Nanobody changes against a DUF4468 protein from Acinetobacter gerneri

Target, the DUF4468 domain-containing protein: MFKSILTMSSIFYALSAATLSFATPVIVKDDQISDLIKKVEYRSQQDEKQITKIENQMLDRASWNIKCKYKVFDDTKVCLMQKGDLSVLHLNNQFIVNIGEKVLKNSMVSVKIDNHKIFQDREGLFRNANTMIEQFKRGNFVFARYVTSSKNQEIERKISLAGFTEAFNDMESQFLSLNNENKMKNL

Starting nanobody (VHH): DVQLVESGGGLVQPGGSLRLSCAASGFTFILYVMSWFRQAPGKEREFIGAIDLFGDSTYYAVSEKGRFTISRDNSKNTLYLQMNSLRPEDTAVYYCAAARLNSPGTSVEDVLYWGQGTLVTVSS

The predicted pose of the binder on its target:
Amino acid sequence: MFKSILTMSSIFYALSAATLSFATPVIVKDDQISDLIKKVEYRSQQDEKQITKIENQMLDRASWNIKCKYKVFDDTKVCLMQKGDLSVLHLNNQFIVNIGEKVLKNSMVSVKIDNHKIFQDREGLFRNANTMIEQFKRGNFVFARYVTSSKNQEIERKISLAGFTEAFNDMESQFLSLNNENKMKNL
Amino acid sequence: DVQLVESGGGLVQPGGSLRLSCAASGFTFILYVMSWFRQAPGKEREFIGAIDLFGDSTYYAVSEKGRFTISRDNSKNTLYLQMNSLRPEDTAVYYCAAARLNSPGTSVEDVLYWGQGTLVTVSS
Repeated sequence: MFKSILTMSSIFYALSAATLSFATPVIVKDDQISDLIKKVEYRSQQDEKQITKIENQMLDRASWNIKCKYKVFDDTKVCLMQKGDLSVLHLNNQFIVNIGEKVLKNSMVSVKIDNHKIFQDREGLFRNANTMIEQFKRGNFVFARYVTSSKNQEIERKISLAGFTEAFNDMESQFLSLNNENKMKNL
Repeated sequence: DVQLVESGGGLVQPGGSLRLSCAASGFTFILYVMSWFRQAPGKEREFIGAIDLFGDSTYYAVSEKGRFTISRDNSKNTLYLQMNSLRPEDTAVYYCAAARLNSPGTSVEDVLYWGQGTLVTVSS
């Protein structure tokens, strides 16, 4: 009866409470029992939908990998967030987007966010990338087209932007902390 | 115009040490994975080691077993290879290489820019 309640993470508990309502010493009529069962089933379905939504949001954020470092002697702050062929870099005062792997030298890398205008670069390295990042925050997919050096073959990539904004905000929070930590440690 | 210029090669006796340098220009050095490769006479170019933009070594070829250390100085746009306990089989032309951020830089197909190479000869 509560099969879907056991998906994923937490039984608990609220659903255990629903089970407990069957254990209470209350005398009810048969039609009242049917109504109670229907209410429990409806609530179980809503709880499962919410749990699934939360789990998907956590998976979406987790699909982005972040690494940050401050190099004291170079006075260089750098954070990188990555998913598949897509990298977003915060280097000192600049955002850089890199896309593509094994790109044929001097060939064009084209990048499109949803239905917006195409960005192009012969290195696949988009400097001063604030406009692209704003489109990533609002967008659903990045499409990339480039020629690989290994096979001299044009390929296309589709990268989901699910979780991008949460990951980007996390990266920026870490970036700011690098400066504060180093000042305290170096003084 | 991108340039990678290796230096520090030469003749060294077995058991000796040598430090190779690679001066980079014409691109933003910190944005690239940097690697060393070598090519012995009659052999294919082989991977030695790579280092990411963070300065952490990504991979070393297993055969090197800690004899070689790769490092980079982003303030000088320079890649280094420290080679210790050199053996005659280390005789080769040594190449500096640059690959994109999303590339591990561990295969020839990963490399976007090559240096001209510097010869290392290990012989008594």

The site lies largely on target strands, where hydrophobic V78, L80, L89, L91, I96 and L125 accompany the lysines K67, K69 and K71. Loops carrying K102, K105 and E123 add a more polar region. Numbering runs sequentially along each chain, without an antibody scheme. All structures and outcomes here come from computation, not measurement. Each trial starts from the template, the best design so far.

1. S107Q leaves the binder's predicted hold on the target about as it was. S107 in CDR3 has no lasting contact, and the longer glutamine only grazes target K102, apparently too little to matter. The template keeps serine.

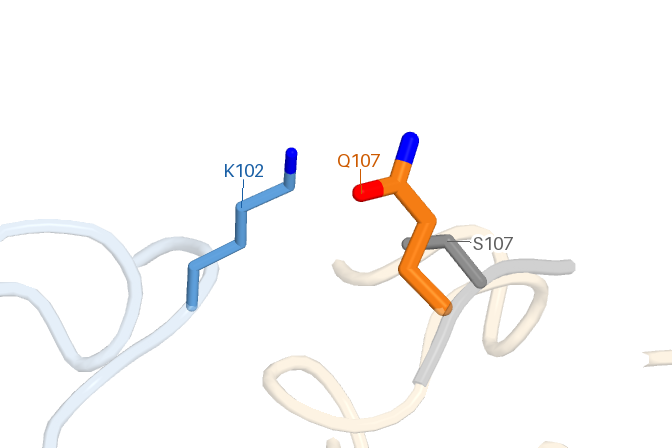
S107Q near target K102, with the old side chain gray, the new one orange and the target residue blue. Throughout, dashed lines are the polar contacts of just the one model drawn; the text follows the consensus of the predictions, so the two can differ.

2. With L101F/L112Y in place, predicted binding rises. In CDR3, L101 touches only target N98, whereas F101 also lies against L80, S87, L89, I96 and L125. Binder Y112 keeps the leucine's contact with target K105, adds V103 and E123, and hydrogen-bonds to the N106 and R122 backbones. Both rings plausibly cover more surface, but this trial cannot divide the credit. Both enter the template.

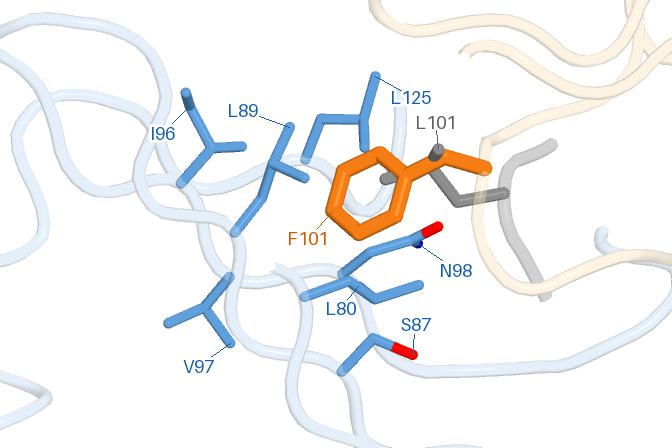
L101F among target L80, L89, I96, N98 and L125.

3. Bottom line on D52E/R100H: much poorer predicted binding. In the template, CDR2's D52 pairs with target K67, while CDR3's R100 rests on target V103 and hydrogen-bonds to the I99, G100 and E123 backbones. The variant cannot be placed reliably, so its contacts are unknown and neither change can be blamed alone. Both are dropped.

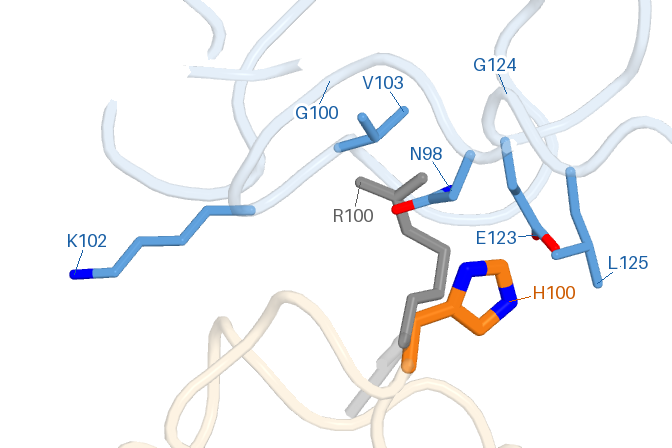
R100H with target G100, V103 and E123.

4. The N102Y variant's computed affinity sinks far below the template's. N102 in CDR3 sits against target N98 and hydrogen-bonds to the D85 and G100 backbones. A bulky ring may not fit this polar spot, though there is no dependable model of the complex to check. Asparagine stays.

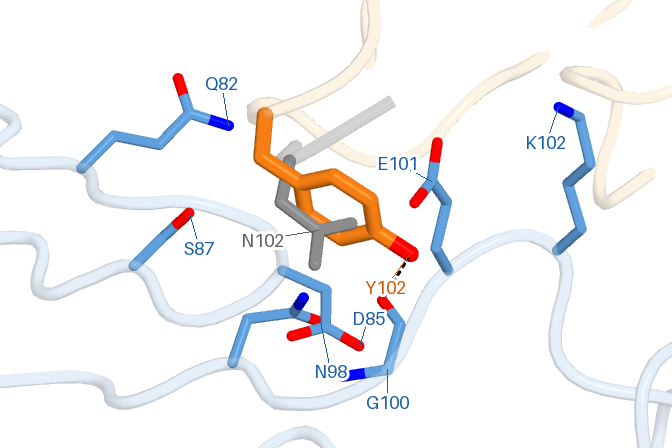
N102Y with target D85, N98 and G100.

5. D56E tightens the modelled hold and joins the template. The CDR2 aspartate forms salt bridges with target K67 and K69, the glutamate here with K67 alone, which does not explain the gain. The longer side chain may let the loop settle better, since binder L53 now reaches target L89 and binder F54 reaches target C68.

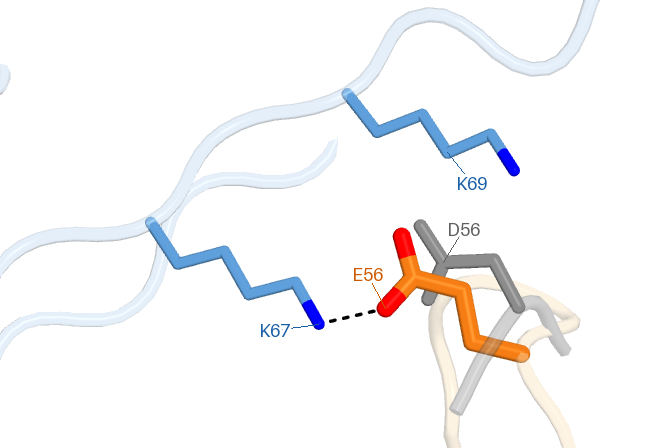
D56E beside target K67 and K69.

6. With L53W in place, predicted binding falls sharply. L53 in CDR2 touches target L89 and bonds through its backbone to K71; tryptophan lies on V78 and L80 instead. Neighbouring binder F54 loses target L80 and its backbone bond to K69, suggesting that the large indole crowds it. Leucine is retained.

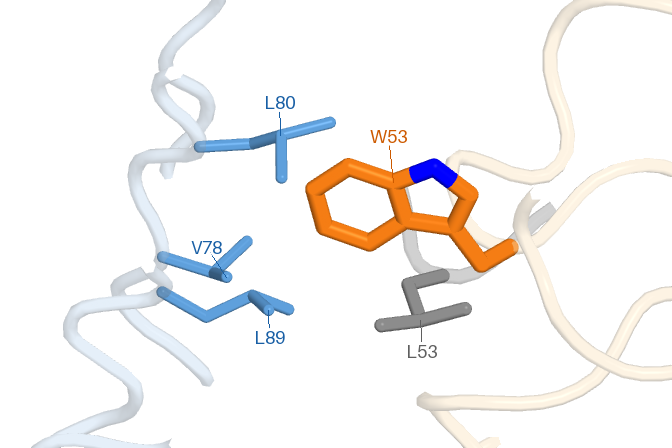
L53W with target V78, L80 and L89.

7. Bottom line on G55D: improved predicted binding. The CDR2 glycine has no persistent partner, while aspartate forms a salt bridge with target K71. That pairing seems to outweigh the nearby like charge of target D74, which also gains a hydrogen bond from binder framework residue N74. The change is carried forward.

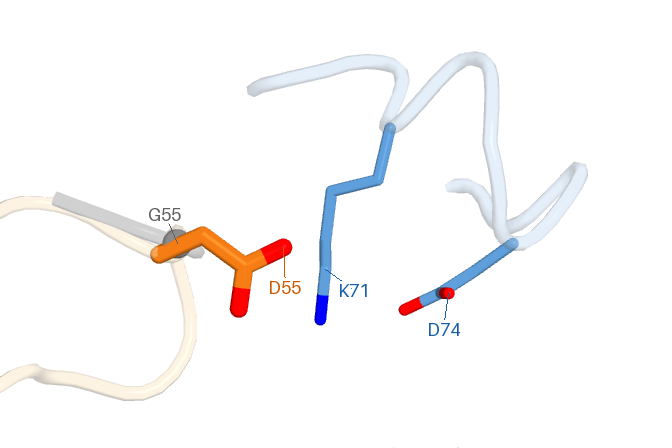
G55D near target K71 and D74.

8. The N102S variant's affinity is expected to stay about level with the template's. Serine loses the bond to the target D85 backbone, but keeps the one to G100 and hydrogen-bonds to N98. A small polar residue appears sufficient here. The template is unchanged.

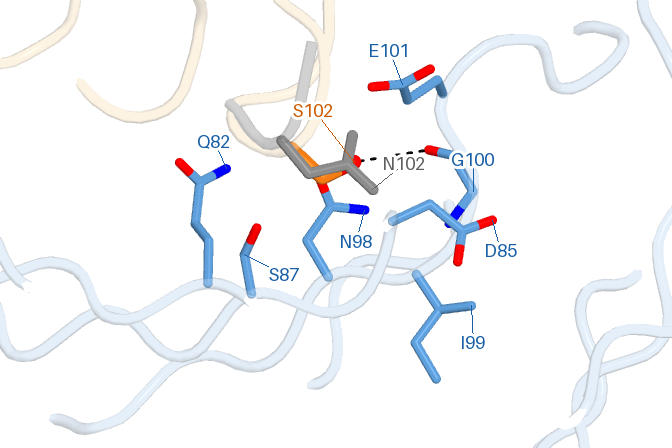
N102S with target D85, N98 and G100.

9. F54Y leaves the predicted hold far looser. F54 in CDR2 nestles among target K67, C68, K69, V78 and L80, with a backbone bond to K69. Tyrosine keeps only K67 and V78, and the salt bridges from binder D55 to target K71 and binder E56 to target K67 disappear. The added hydroxyl probably does not suit this snug, largely nonpolar seat, and the change is discarded.

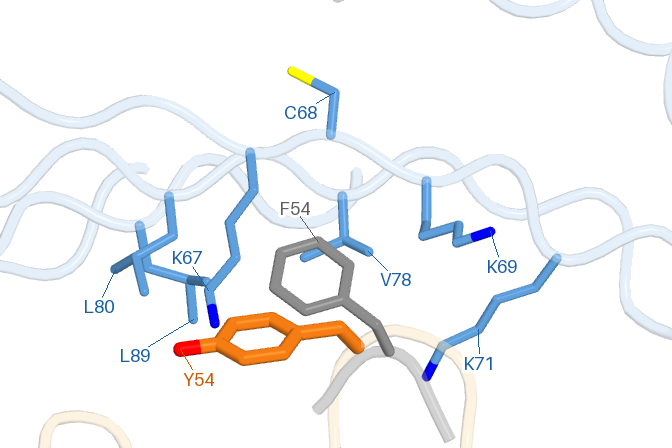
F54Y among target K67, K69, V78 and L80.

10. With F54E in place, modelled binding drops steeply. Despite the nearby lysines, glutamate only brushes target K71, T76, V78 and L91, and binder D55 loses its bridge to K71. Charge apparently cannot replace the ring's packing, so F54 stays.

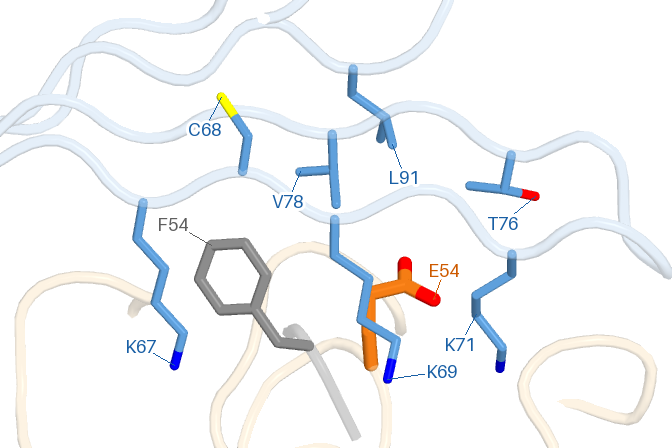
F54E with target K71, T76, V78 and L91.

11. Bottom line on E56D: much poorer computed binding. In the current template E56 bridges both target K67 and K69. Aspartate holds only K69, while binder D52 picks up K67. Glutamate's reach may matter more now that binder D55 is present, though the contacts hardly explain so large a loss. E56 remains.

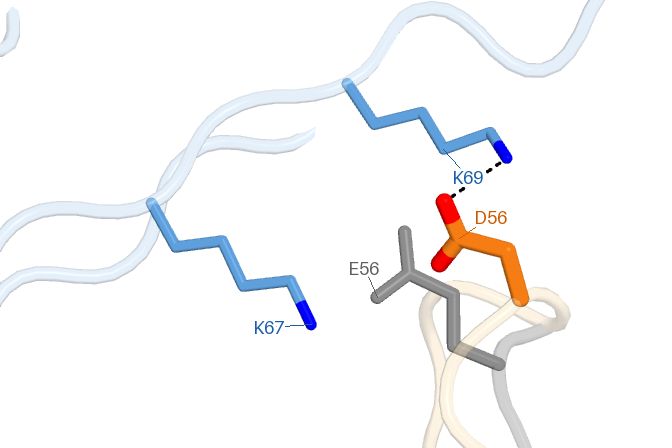
E56D beside target K67 and K69.

12. The F101L variant's predicted affinity sinks below the template's. Leucine touches target L89 and N98 but gives up L80, S87, I96 and L125. Because binder Y112 is still present, this reversal isolates a contribution from phenylalanine, probably its broad hydrophobic coverage. F101 is kept.

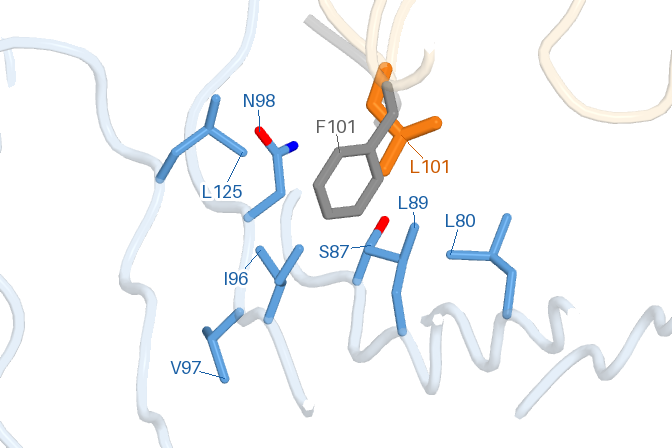
F101L among target L80, L89, I96, N98 and L125.

13. F54G greatly loosens the modelled hold. Without the ring, the residue merely skims target K69, K71 and V78, and binder L53 and D55 lose their bonds to K71. Together with the tyrosine and glutamate results, this suggests that F54 positions its CDR2 neighbours as well as packing. The template stands.

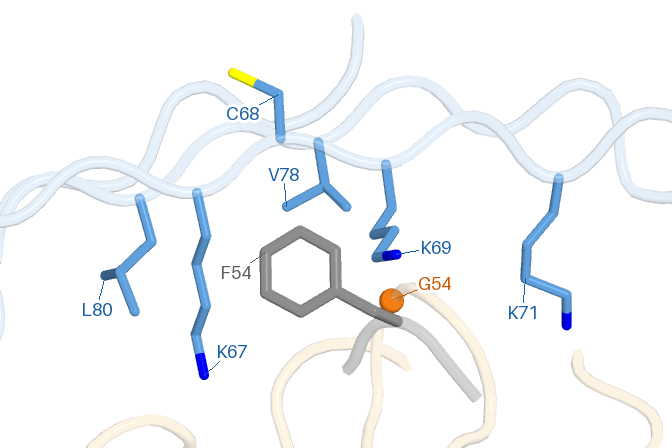
F54G with target K69, K71 and V78.

14. With Y32D in place, predicted binding falls a long way. Y32 in CDR1 hydrogen-bonds to target E123 and leans on L125, whereas aspartate finds no stable contact. The binder shifts, and its I30, L31 and L53 lose hydrophobic partners. A short acid likely suits neither the target's leucine nor its glutamate. Tyrosine stays.

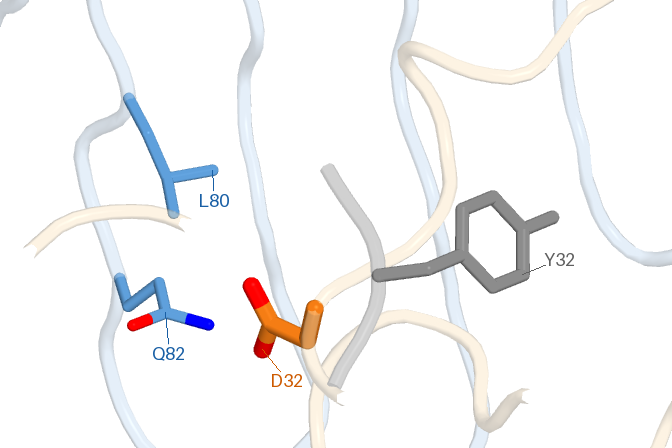
Y32D, with the old binder laid onto the new pose, and target L80 and Q82.

15. Bottom line on F101V: poorer predicted binding. Valine retains target L80, L89 and N98 but misses S87, I96 and L125. Like leucine, it seems too small to span the patch that the ring covers, and it is not adopted.

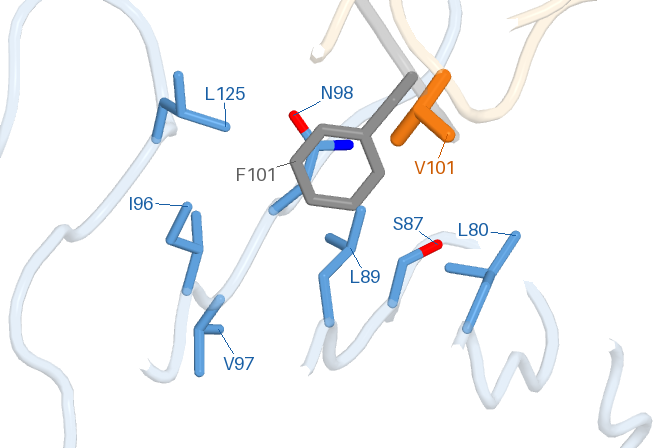
F101V among target L80, L89, I96, N98 and L125.

16. The N102R variant's affinity is expected to fall below the template's. Arginine trades the contacts with target D85, N98 and G100 for hydrogen bonds to S87 and the G84 backbone and a salt bridge with target E101. Binder Y32 and L53 lose packing, so accommodating the long side chain may cost more than the bridge returns. N102 remains.

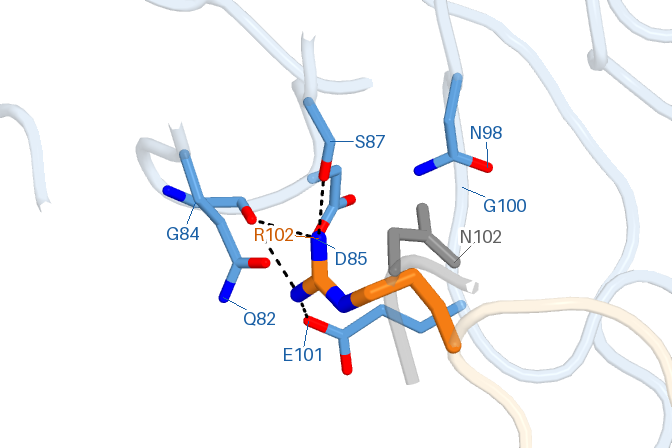
N102R with target G84, S87, N98 and E101.

17. T28G/R100Y leaves the predicted hold looser. Glycine removes the hydrogen bond from CDR1's T28 to target R127. Binder Y100 engages target E123 and L125 but lacks arginine's bonds to the I99 and G100 backbones. Binder Y32 loses those same E123 and L125 contacts, hinting that the tyrosines compete. The two changes cannot be judged separately, and neither is kept.

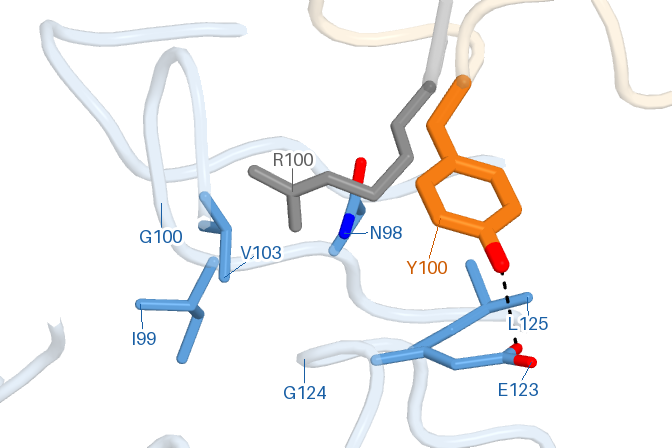
R100Y with target I99, G100, E123 and L125.

The best design is the template from trial 7, G55D/D56E/L101F/L112Y. It is predicted to bind far better than the start, and its interface is modelled with confidence.

Final sequence: DVQLVESGGGLVQPGGSLRLSCAASGFTFILYVMSWFRQAPGKEREFIGAIDLFDESTYYAVSEKGRFTISRDNSKNTLYLQMNSLRPEDTAVYYCAAARFNSPGTSVEDVYYWGQGTLVTVSS

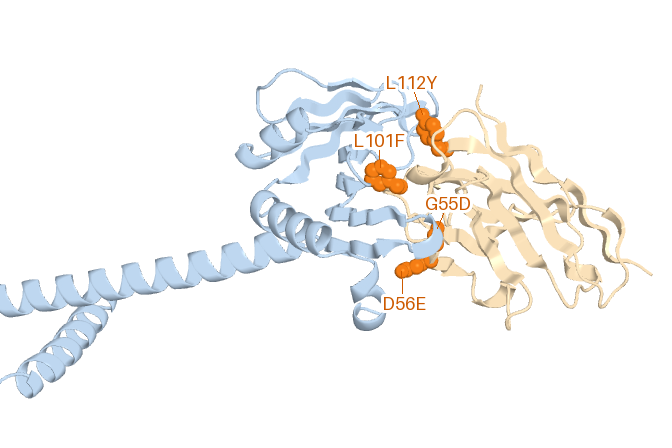
The final complex, target pale blue and binder pale orange, with side chains that differ from the start as orange spheres.

Against this target, the predictions favor two phenylalanine anchors on the strands. Binder F54 fits between the lysines and target V78 and L80, where tyrosine, glutamate and glycine all fare far worse. Binder F101 spans target L80, L89, I96 and L125 more fully than leucine or valine. Acids belong beside the first anchor: binder D55 for target K71, and glutamate rather than aspartate at 56 for target K67 and K69.

Toward the target's loops, the models favor tyrosine at binder position 32 and a small polar residue, asparagine or serine, at 102. Binder R100 and Y112 both hydrogen-bond to the target backbone, although neither is tested alone. The changes to avoid are tryptophan at 53, bulky residues at 102, and an acid in place of the ring at 32 or 54. In these models, a new contact seldom pays when it unseats its neighbours.